The target is a DUF4176 domain-containing protein from Eubacteriales.

Target sequence: MRYYPVGTVVSVKDSNAMLMIAGYLPNVKEGKVYDYFGVAYPFGMLKMDDYICFDHKIIDKVVHMGYSDSQTEEFLDRYEEMLGLLKGNNHSEGFGE

Starting binder sequence: HFSPADLEELRKSMERNIKSAKALMTRLLREALRRQRRQRGEPEDEEGEAEVERTVRRVVGGLEDFMKRLAPQLLASLAAASQQ

Folding the sequences together gives this model.
Amino acid sequence: MRYYPVGTVVSVKDSNAMLMIAGYLPNVKEGKVYDYFGVAYPFGMLKMDDYICFDHKIIDKVVHMGYSDSQTEEFLDRYEEMLGLLKGNNHSEGFGE
Amino acid sequence: HFSPADLEELRKSMERNIKSAKALMTRLLREALRRQRRQRGEPEDEEGEAEVERTVRRVVGGLEDFMKRLAPQLLASLAAASQQ
């Protein structure tokens, strides 16, 4: 699965809410690692730490795909490998290779 | 315009954030790999721990290296824009 670039605006399943993806670093909230953190569309952050952690699986539709170039792709390649290992989904890494 | 003091504060903040991200990713990945080994019934021995640490070092190190390459480029671009 390819994760979406920063700046991507998505709709949320079973909701009228939209989010803009703002980052990817592991966000621990109540002991859970999320795929993304983002901000509410259209107003963004109302204060410096006003962000929302969420998983790829809650995304309904991509409303606008964020900008992507070779730097985006290089980062996402590495980040997806780490997340796969964190979630136990990686078949090619980490054990007896 | 970004003053020299602002740029230095940003540099320090980025360095601090990369260190924090590395520490967090290391802790989370180590714990996840240990948990997965237990769920598979694998022994909790020195060889298992060494394998966990090799994986963590490789994966987290790659992300850290990427972030460390990009941070100076951003700062240089902001400094150049401030001089223009």

All structures and binding effects described here are computed, not observed in experiments.

## Step 1: R40V, L63F, R69L

With R40V, L63F and R69L, the binder's predicted affinity for the target falls. Binder Leu63 lies against target Phe75, Arg78, Tyr79 and Met82, and the bulkier Phe misses Tyr79. R69L removes a salt bridge to target Glu74, a plausible cost, while position 40 stays clear of the target. The starting design remains the parent, the design on which the next mutations are made.

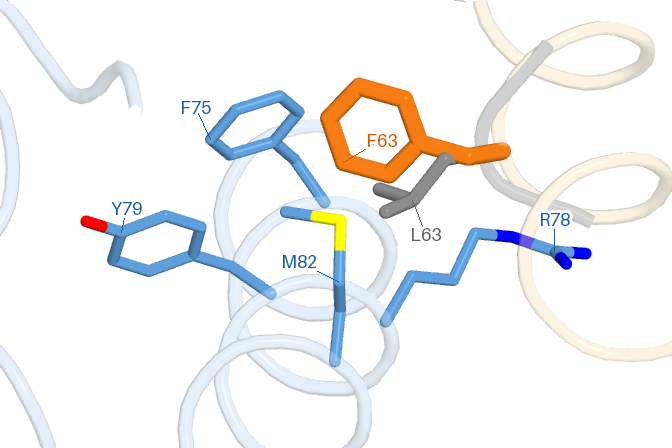
L63F beside target Phe75, Arg78, Tyr79 and Met82, with the old side chain gray, the new one orange and target residues blue. In every panel, a dashed line is a polar contact in that particular model; the description keeps to bonds found in a majority of the models.

## Step 2: E51L, L63Q

In terms of binding the target, E51L and L63Q presumably make the binder inferior to the parent. Position 51 makes no lasting contact either way. Binder Gln63 still reaches target Phe75, Arg78 and Met82, but its polar amide probably suits this largely oily patch less well than leucine does.

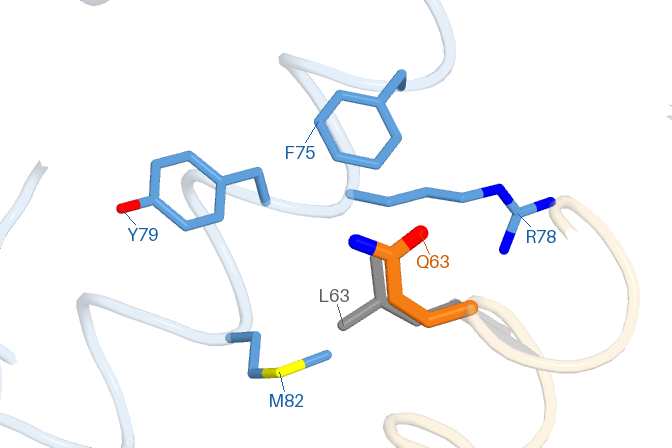
L63Q with target Phe75, Arg78, Tyr79 and Met82.

## Step 3: L29K, E51D

With L29K and E51D, predicted binding weakens sharply, and the binder cannot be placed reliably on the target. In the parent, binder Leu29 nestles against target Leu85 and Leu86, while Glu51 is outside the interface. A charge pushed against leucines is the likelier problem.

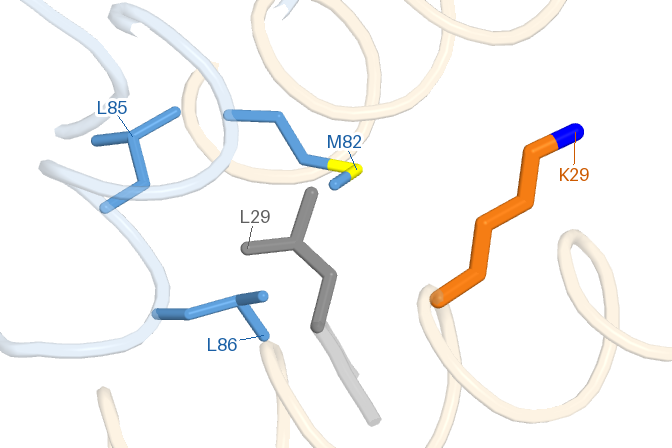
L29K, laid onto the parent's pose, with target Met82, Leu85 and Leu86.

## Step 4: T55A, F66Q

With T55A and F66Q, the expected affinity falls. Binder Phe66 rests against target Gln71, Glu74 and Phe75. Gln66 stays beside the latter two and hydrogen-bonds to the backbone of Gln71 and Phe75, which may not repay the lost nonpolar surface. T55A also gives up a faint touch on target Leu85.

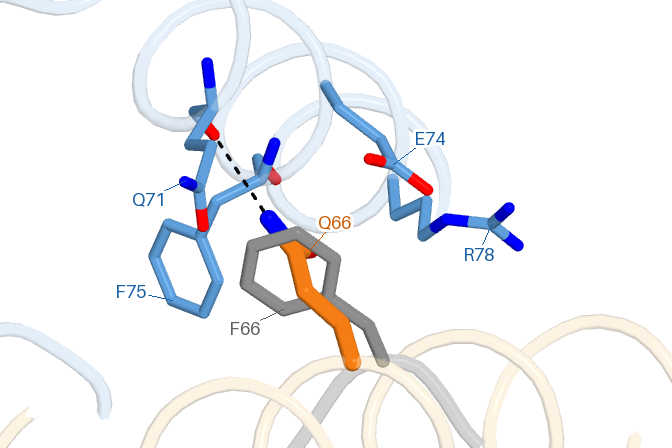
F66Q with target Gln71, Glu74, Phe75 and Arg78.

## Step 5: A21K, M25Y

A21K and M25Y are predicted to make the binder far superior to the parent. Binder Ala21 only grazes target Leu25, whereas the longer Lys21 lies along it and hydrogen-bonds to its backbone and to target Asn27. Binder Met25 touches target Pro26 and Met82; Tyr25 spans target Leu25, Val33, Met82 and Leu86 and hydrogen-bonds to the Pro26 backbone. Binder Met67 also gains target Leu25 and Phe75.

Both new side chains combine a nonpolar body with a polar tip, which seems to suit a loop offering oily side chains and free backbone groups. This design becomes the parent.

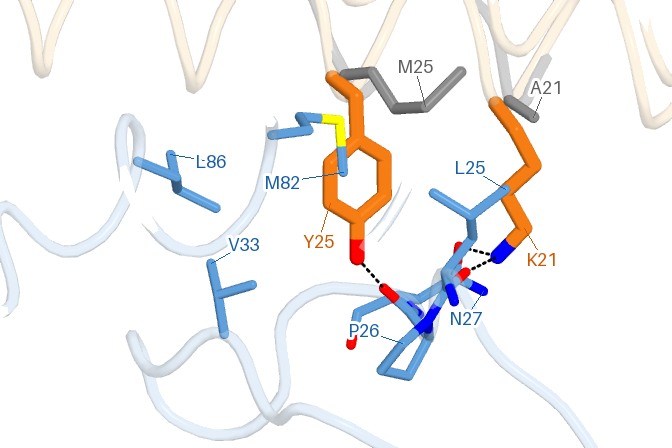
M25Y and A21K with target Leu25, Pro26, Asn27, Val33, Met82 and Leu86.

## Step 6: Y25I, V59E, L70Y

With Y25I, V59E and L70Y, modelled binding weakens greatly. Binder Ile25 keeps only target Leu25 and Met82 and has no hydroxyl to offer the loop. V59E sets a negative charge near target Glu81, whose salt bridge with binder Arg58 disappears. Either could be costly. Binder Tyr70 meets target Gln71 just as leucine does.

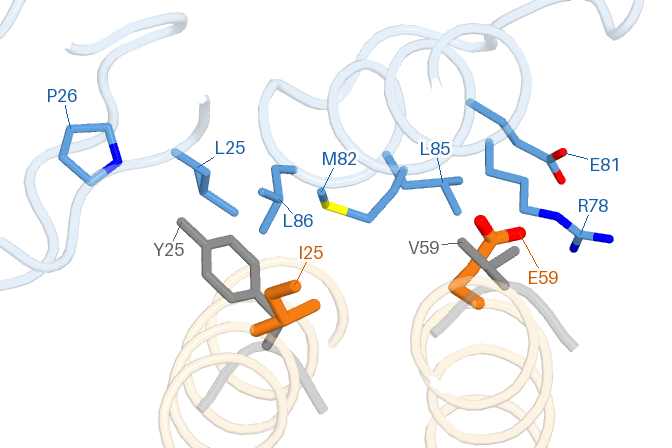
Y25I and V59E with target Leu25, Pro26, Arg78, Glu81, Met82, Leu85 and Leu86.

## Step 7: K21R, L29I, L63F

With K21R, L29I and L63F, the computed affinity falls steeply. Binder Arg21 keeps the hydrogen bond to the target Leu25 backbone but loses Asn27, and binder Tyr25 loses its bond to target Pro26, so positive charge alone may not be enough. Binder Ile29 adds target Met82, while Phe63 retains only target Phe75 and Met82. The effects cannot be separated.

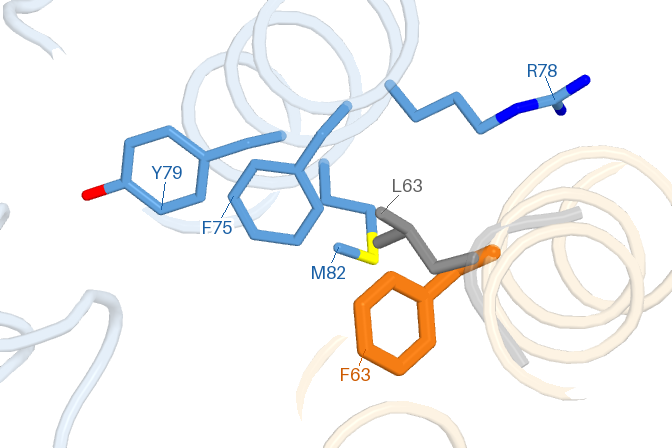
L63F with target Phe75, Arg78, Tyr79 and Met82.

## Step 8: Y25W, R69D, L70D

Y25W, R69D and L70D presumably leave the binder far inferior to the parent. Binder Trp25 hydrogen-bonds to the backbone of target Leu25 instead of Pro26 and loses Val33 and Leu86, suggesting that the larger ring fits differently. Binder Asp69 cannot pair with the similarly charged target Glu74, and Asp70 hardly reaches target Gln71.

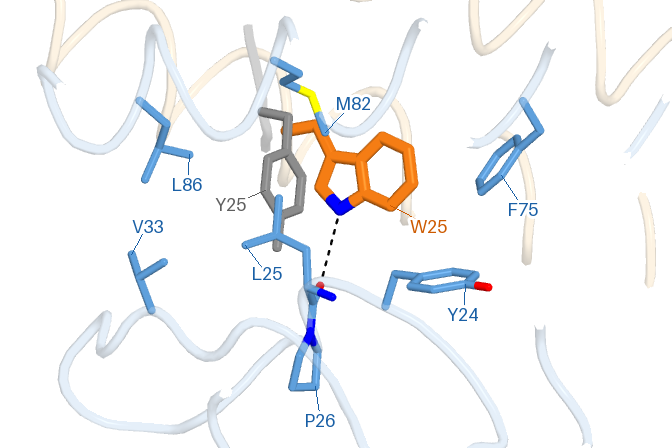
Y25W with target Tyr24, Leu25, Pro26, Val33, Phe75, Met82 and Leu86.

## Step 9: K21I, Y25A

With K21I and Y25A, predicted binding weakens greatly. Binder Ile21 no longer engages the target, and Ala25 merely brushes target Met82. The hydrogen bonds to the loop and most of the packing from these positions vanish together, which probably explains the drop.

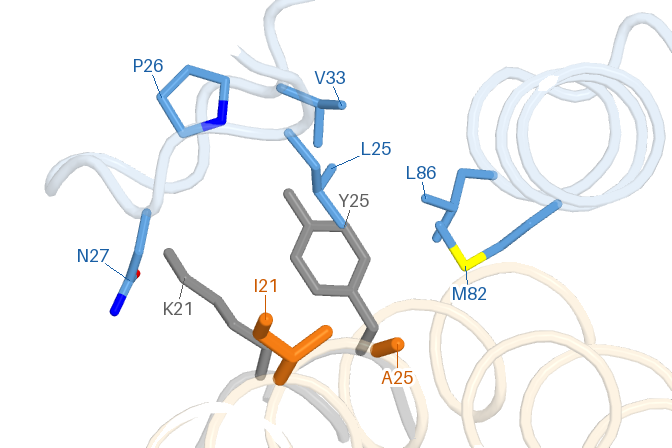
Y25A and K21I with target Leu25, Pro26, Asn27, Val33, Met82 and Leu86.

## Step 10: K21Q, A32I, L63P

With K21Q, A32I and L63P, the expected affinity plunges. No trustworthy complex emerges, so there are no new contacts to read. Proline lacks a backbone NH and may distort the binder's second helix where Leu63 meets target Phe75 and Met82, though the other mutations also alter interface positions.

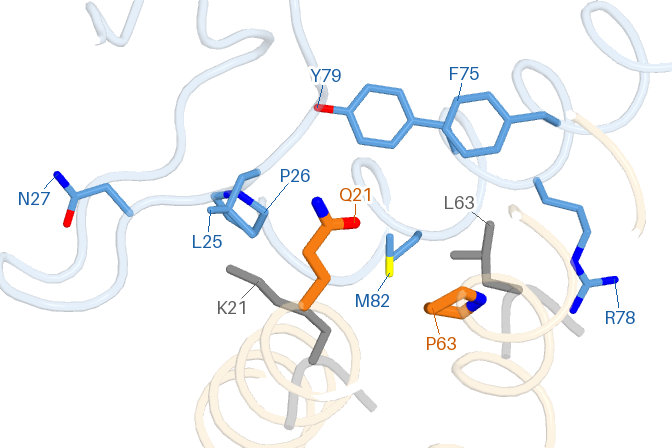
L63P and K21Q with target Leu25, Pro26, Asn27, Phe75, Arg78, Tyr79 and Met82.

## Step 11: Y25D, L29A, Q36S

Y25D, L29A and Q36S are predicted to make the binder much poorer than the parent, and its position on the target becomes uncertain. Binder Asp25 brings charge to a nonpolar site, Ala29 offers little to target Leu85 and Leu86, and Ser36 may be too short to keep glutamine's hydrogen bond to the Leu85 backbone.

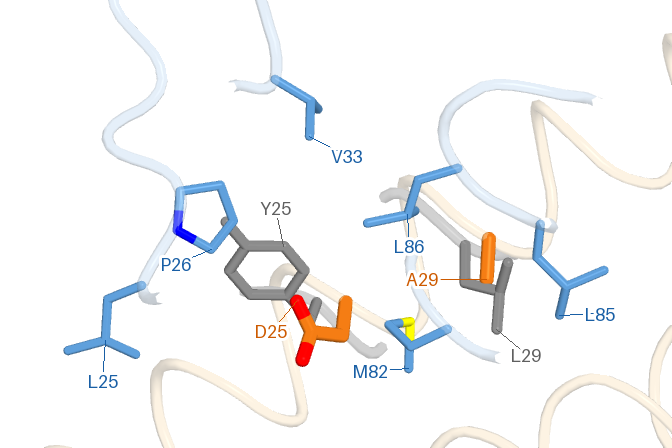
Y25D and L29A with target Leu25, Pro26, Val33, Met82, Leu85 and Leu86.

## Step 12: L28F, A32S, V59L

With L28F, A32S and V59L, modelled binding weakens markedly. Binder Phe28 trades target Val28 for Leu86, Ser32 adds hydrogen bonds to the backbone of target Leu85 and Leu86, and Leu59 gains target Leu85. These contacts do not explain the loss, a reminder that more contacts need not mean a better fit.

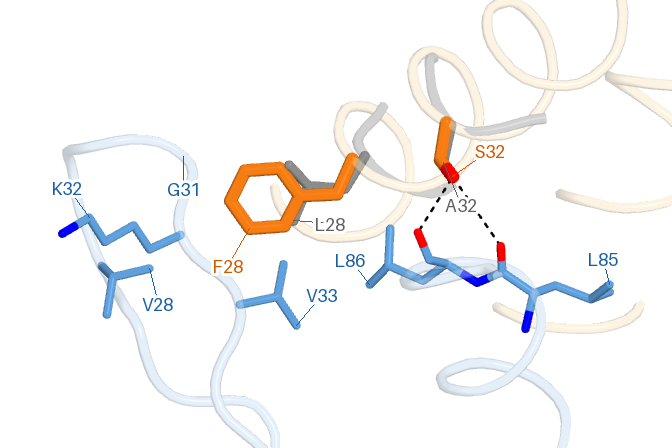
L28F and A32S with target Val28, Gly31, Lys32, Val33, Leu85 and Leu86.

## Step 13: Y25F, F66L

With Y25F and F66L, the computed affinity falls sharply. Without its hydroxyl, binder residue 25 cannot hydrogen-bond to the target Pro26 backbone, and the ring touches only Pro26 and Met82. Binder Lys21 also loses target Asn27, so the hydroxyl may help organize the whole patch. Binder Leu66 exchanges target Gln71 for Arg78, with an effect this step cannot isolate.

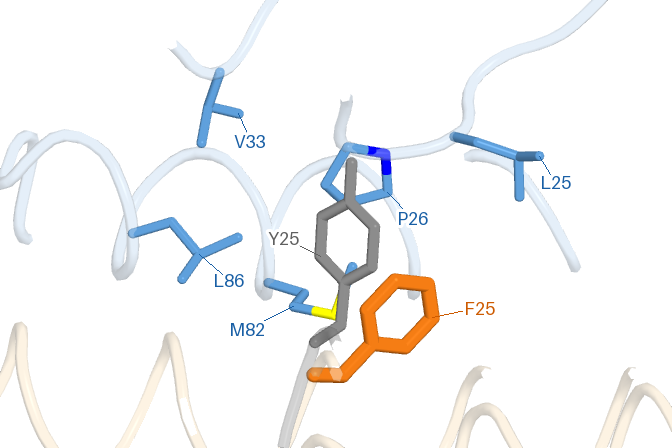
Y25F with target Leu25, Pro26, Val33, Met82 and Leu86.

## Step 14: K21A, F66Q

K21A and F66Q presumably make the binder far inferior to the parent. Binder Ala21 falls short of the loop, and Tyr25, though unchanged, loses target Leu25, Val33 and its bond to Pro26. Lysine and tyrosine therefore appear to support each other. Binder Gln66 bonds to the target Gln71 backbone but again puts a polar group against Phe75.

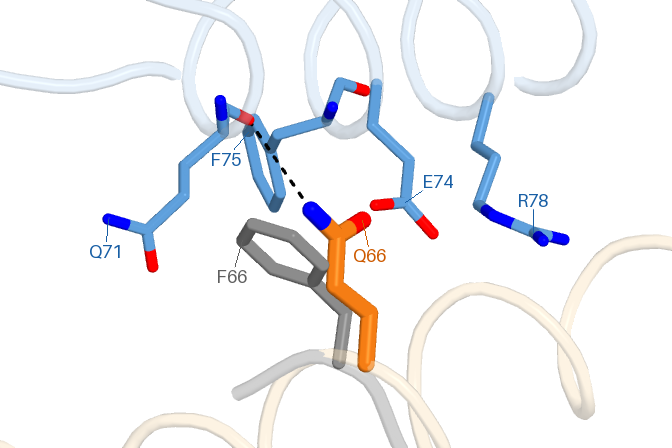
F66Q with target Gln71, Glu74, Phe75 and Arg78.

## Step 15: K21I, Q36L

With K21I and Q36L, predicted binding weakens greatly. Binder Ile21 makes no lasting contact, and Tyr25 loses its hydrogen bond to target Pro26. Binder Leu36 only skims target Gly88 and cannot replace glutamine's bond to the Leu85 backbone. Losing polar anchors at both ends of the first helix's contact strip is the likely cost.

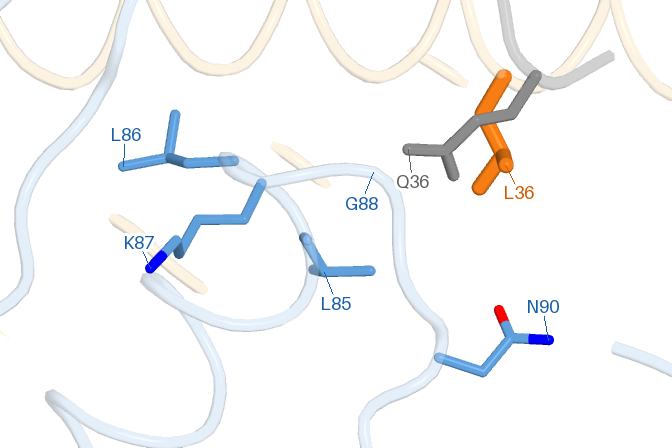
Q36L with target Leu85, Leu86, Lys87, Gly88 and Asn90.

## Step 16: K21T, R69Y

With K21T and R69Y, the expected affinity falls a long way. Binder Thr21 is polar but apparently too short, just grazing target Leu25 and forming no hydrogen bond to the loop. Binder Tyr69 gives up the salt bridge to target Glu74 and finds nothing in its place.

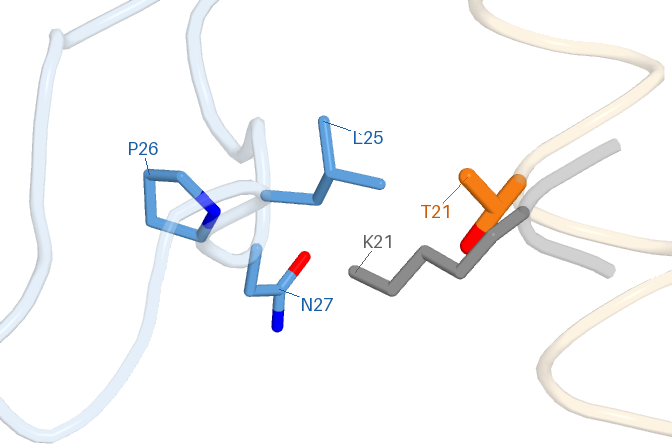
K21T with target Leu25, Pro26 and Asn27.

## Step 17: F66L, P72A, L74Q

F66L, P72A and L74Q presumably make the binder superior to the parent. Binder Leu66 stays nonpolar against target Glu74 and Phe75 and swaps Gln71 for Arg78. Binder Val59 gains target Leu85, while Leu63 lets go of target Tyr79. Binder positions 72 and 74 do not engage the target, though replacing proline may steady the helix.

No single mutation can take the credit, but F66L's presence here points to Y25F as the main trouble in step 13. This design becomes the parent.

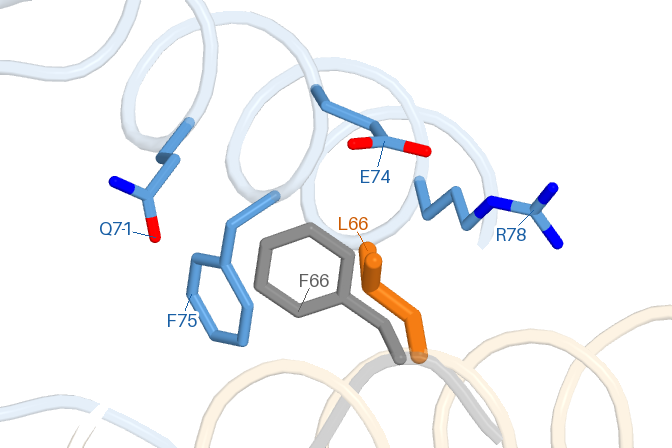
F66L with target Gln71, Glu74, Phe75 and Arg78.

## Step 18: A32Q, L75I

With A32Q and L75I, modelled binding weakens greatly. Binder Gln32 touches target Leu86 as alanine does, and binder position 75 stays off the interface. Yet binder Lys21 and Tyr25 lose their bonds to target Asn27 and Pro26, respectively. The larger residue 32 may shift the helix, though the local contacts do not show why.

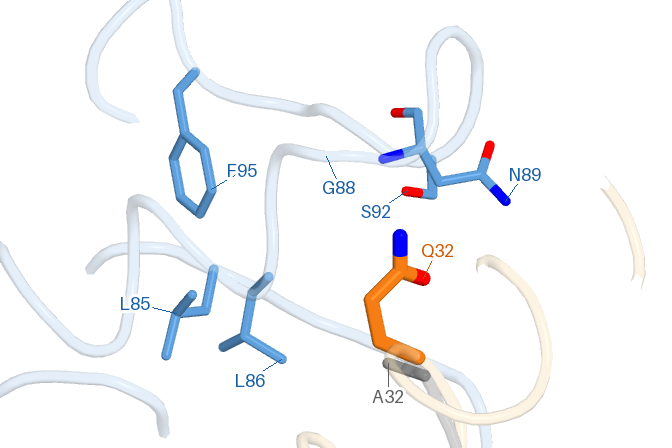
A32Q with target Leu85, Leu86, Gly88, Asn89, Ser92 and Phe95.

## Step 19: L28W, R38T

With L28W and R38T, the computed affinity falls steeply. Binder Trp28 keeps target Val33 and reaches Leu25 and Leu86, but leaves Val28, and binder Lys21 loses its hold on target Leu25 and Asn27. Since position 38 is away from the target, the bulky ring probably disturbs the fit against the loop.

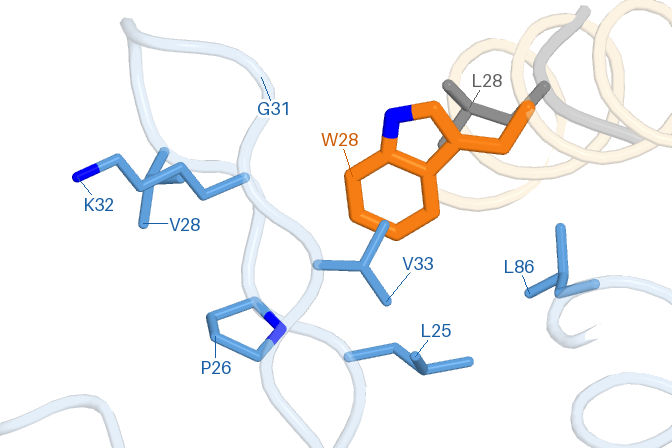
L28W with target Leu25, Pro26, Val28, Gly31, Lys32, Val33 and Leu86.

## The final design and what this target wants

The best design comes from step 17. It carries A21K, M25Y, F66L, P72A and L74Q, has a confidently modelled interface, and is predicted to bind far better than the start.

Final binder sequence: HFSPADLEELRKSMERNIKSKKALYTRLLREALRRQRRQRGEPEDEEGEAEVERTVRRVVGGLEDLMKRLAAQQLASLAAASQQ

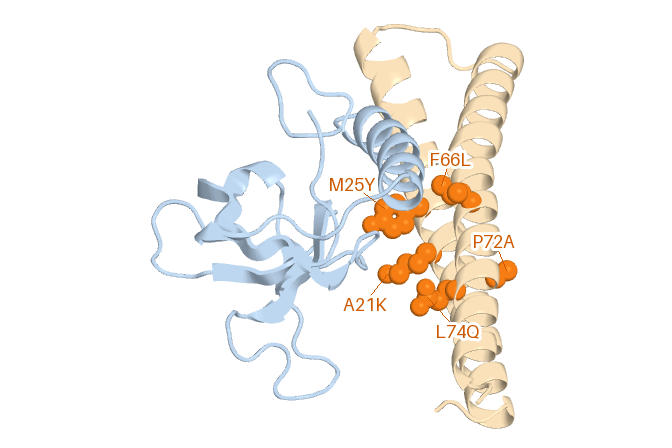
The final complex, with the target pale blue, the binder pale orange and side chains that differ from the start as orange spheres.

The predictions favor Lys21 and Tyr25 together on the binder's first helix. Lysine reaches target Leu25 and Asn27, while tyrosine covers target Leu25, Val33 and Met82 and bonds to the Pro26 backbone. Every later variant replacing either fares far worse, even with arginine or phenylalanine, although each also carries other mutations. Further along, the predictions favor binder Leu28 against target Val28 and Val33, Leu29 and a small Ala32 at the target's Leu85 and Leu86 patch, and Gln36 bonding to the Leu85 backbone.

On the second helix, they favor moderately sized nonpolar residues, binder Val59, Leu63, Leu66 and Met67, over the surface around target Phe75 and Met82, with binder Leu70 beside target Gln71. Binder Arg58 and Arg69 flank this strip, pairing with target Glu81 and Glu74.

The changes to avoid, as far as these combined mutations can show, are charged or polar groups in the oily patches, acids near the target's glutamates, larger side chains at binder positions 28, 32 and 63, proline at 63, and anything that loosens the grip of Lys21 and Tyr25 on the target's loop.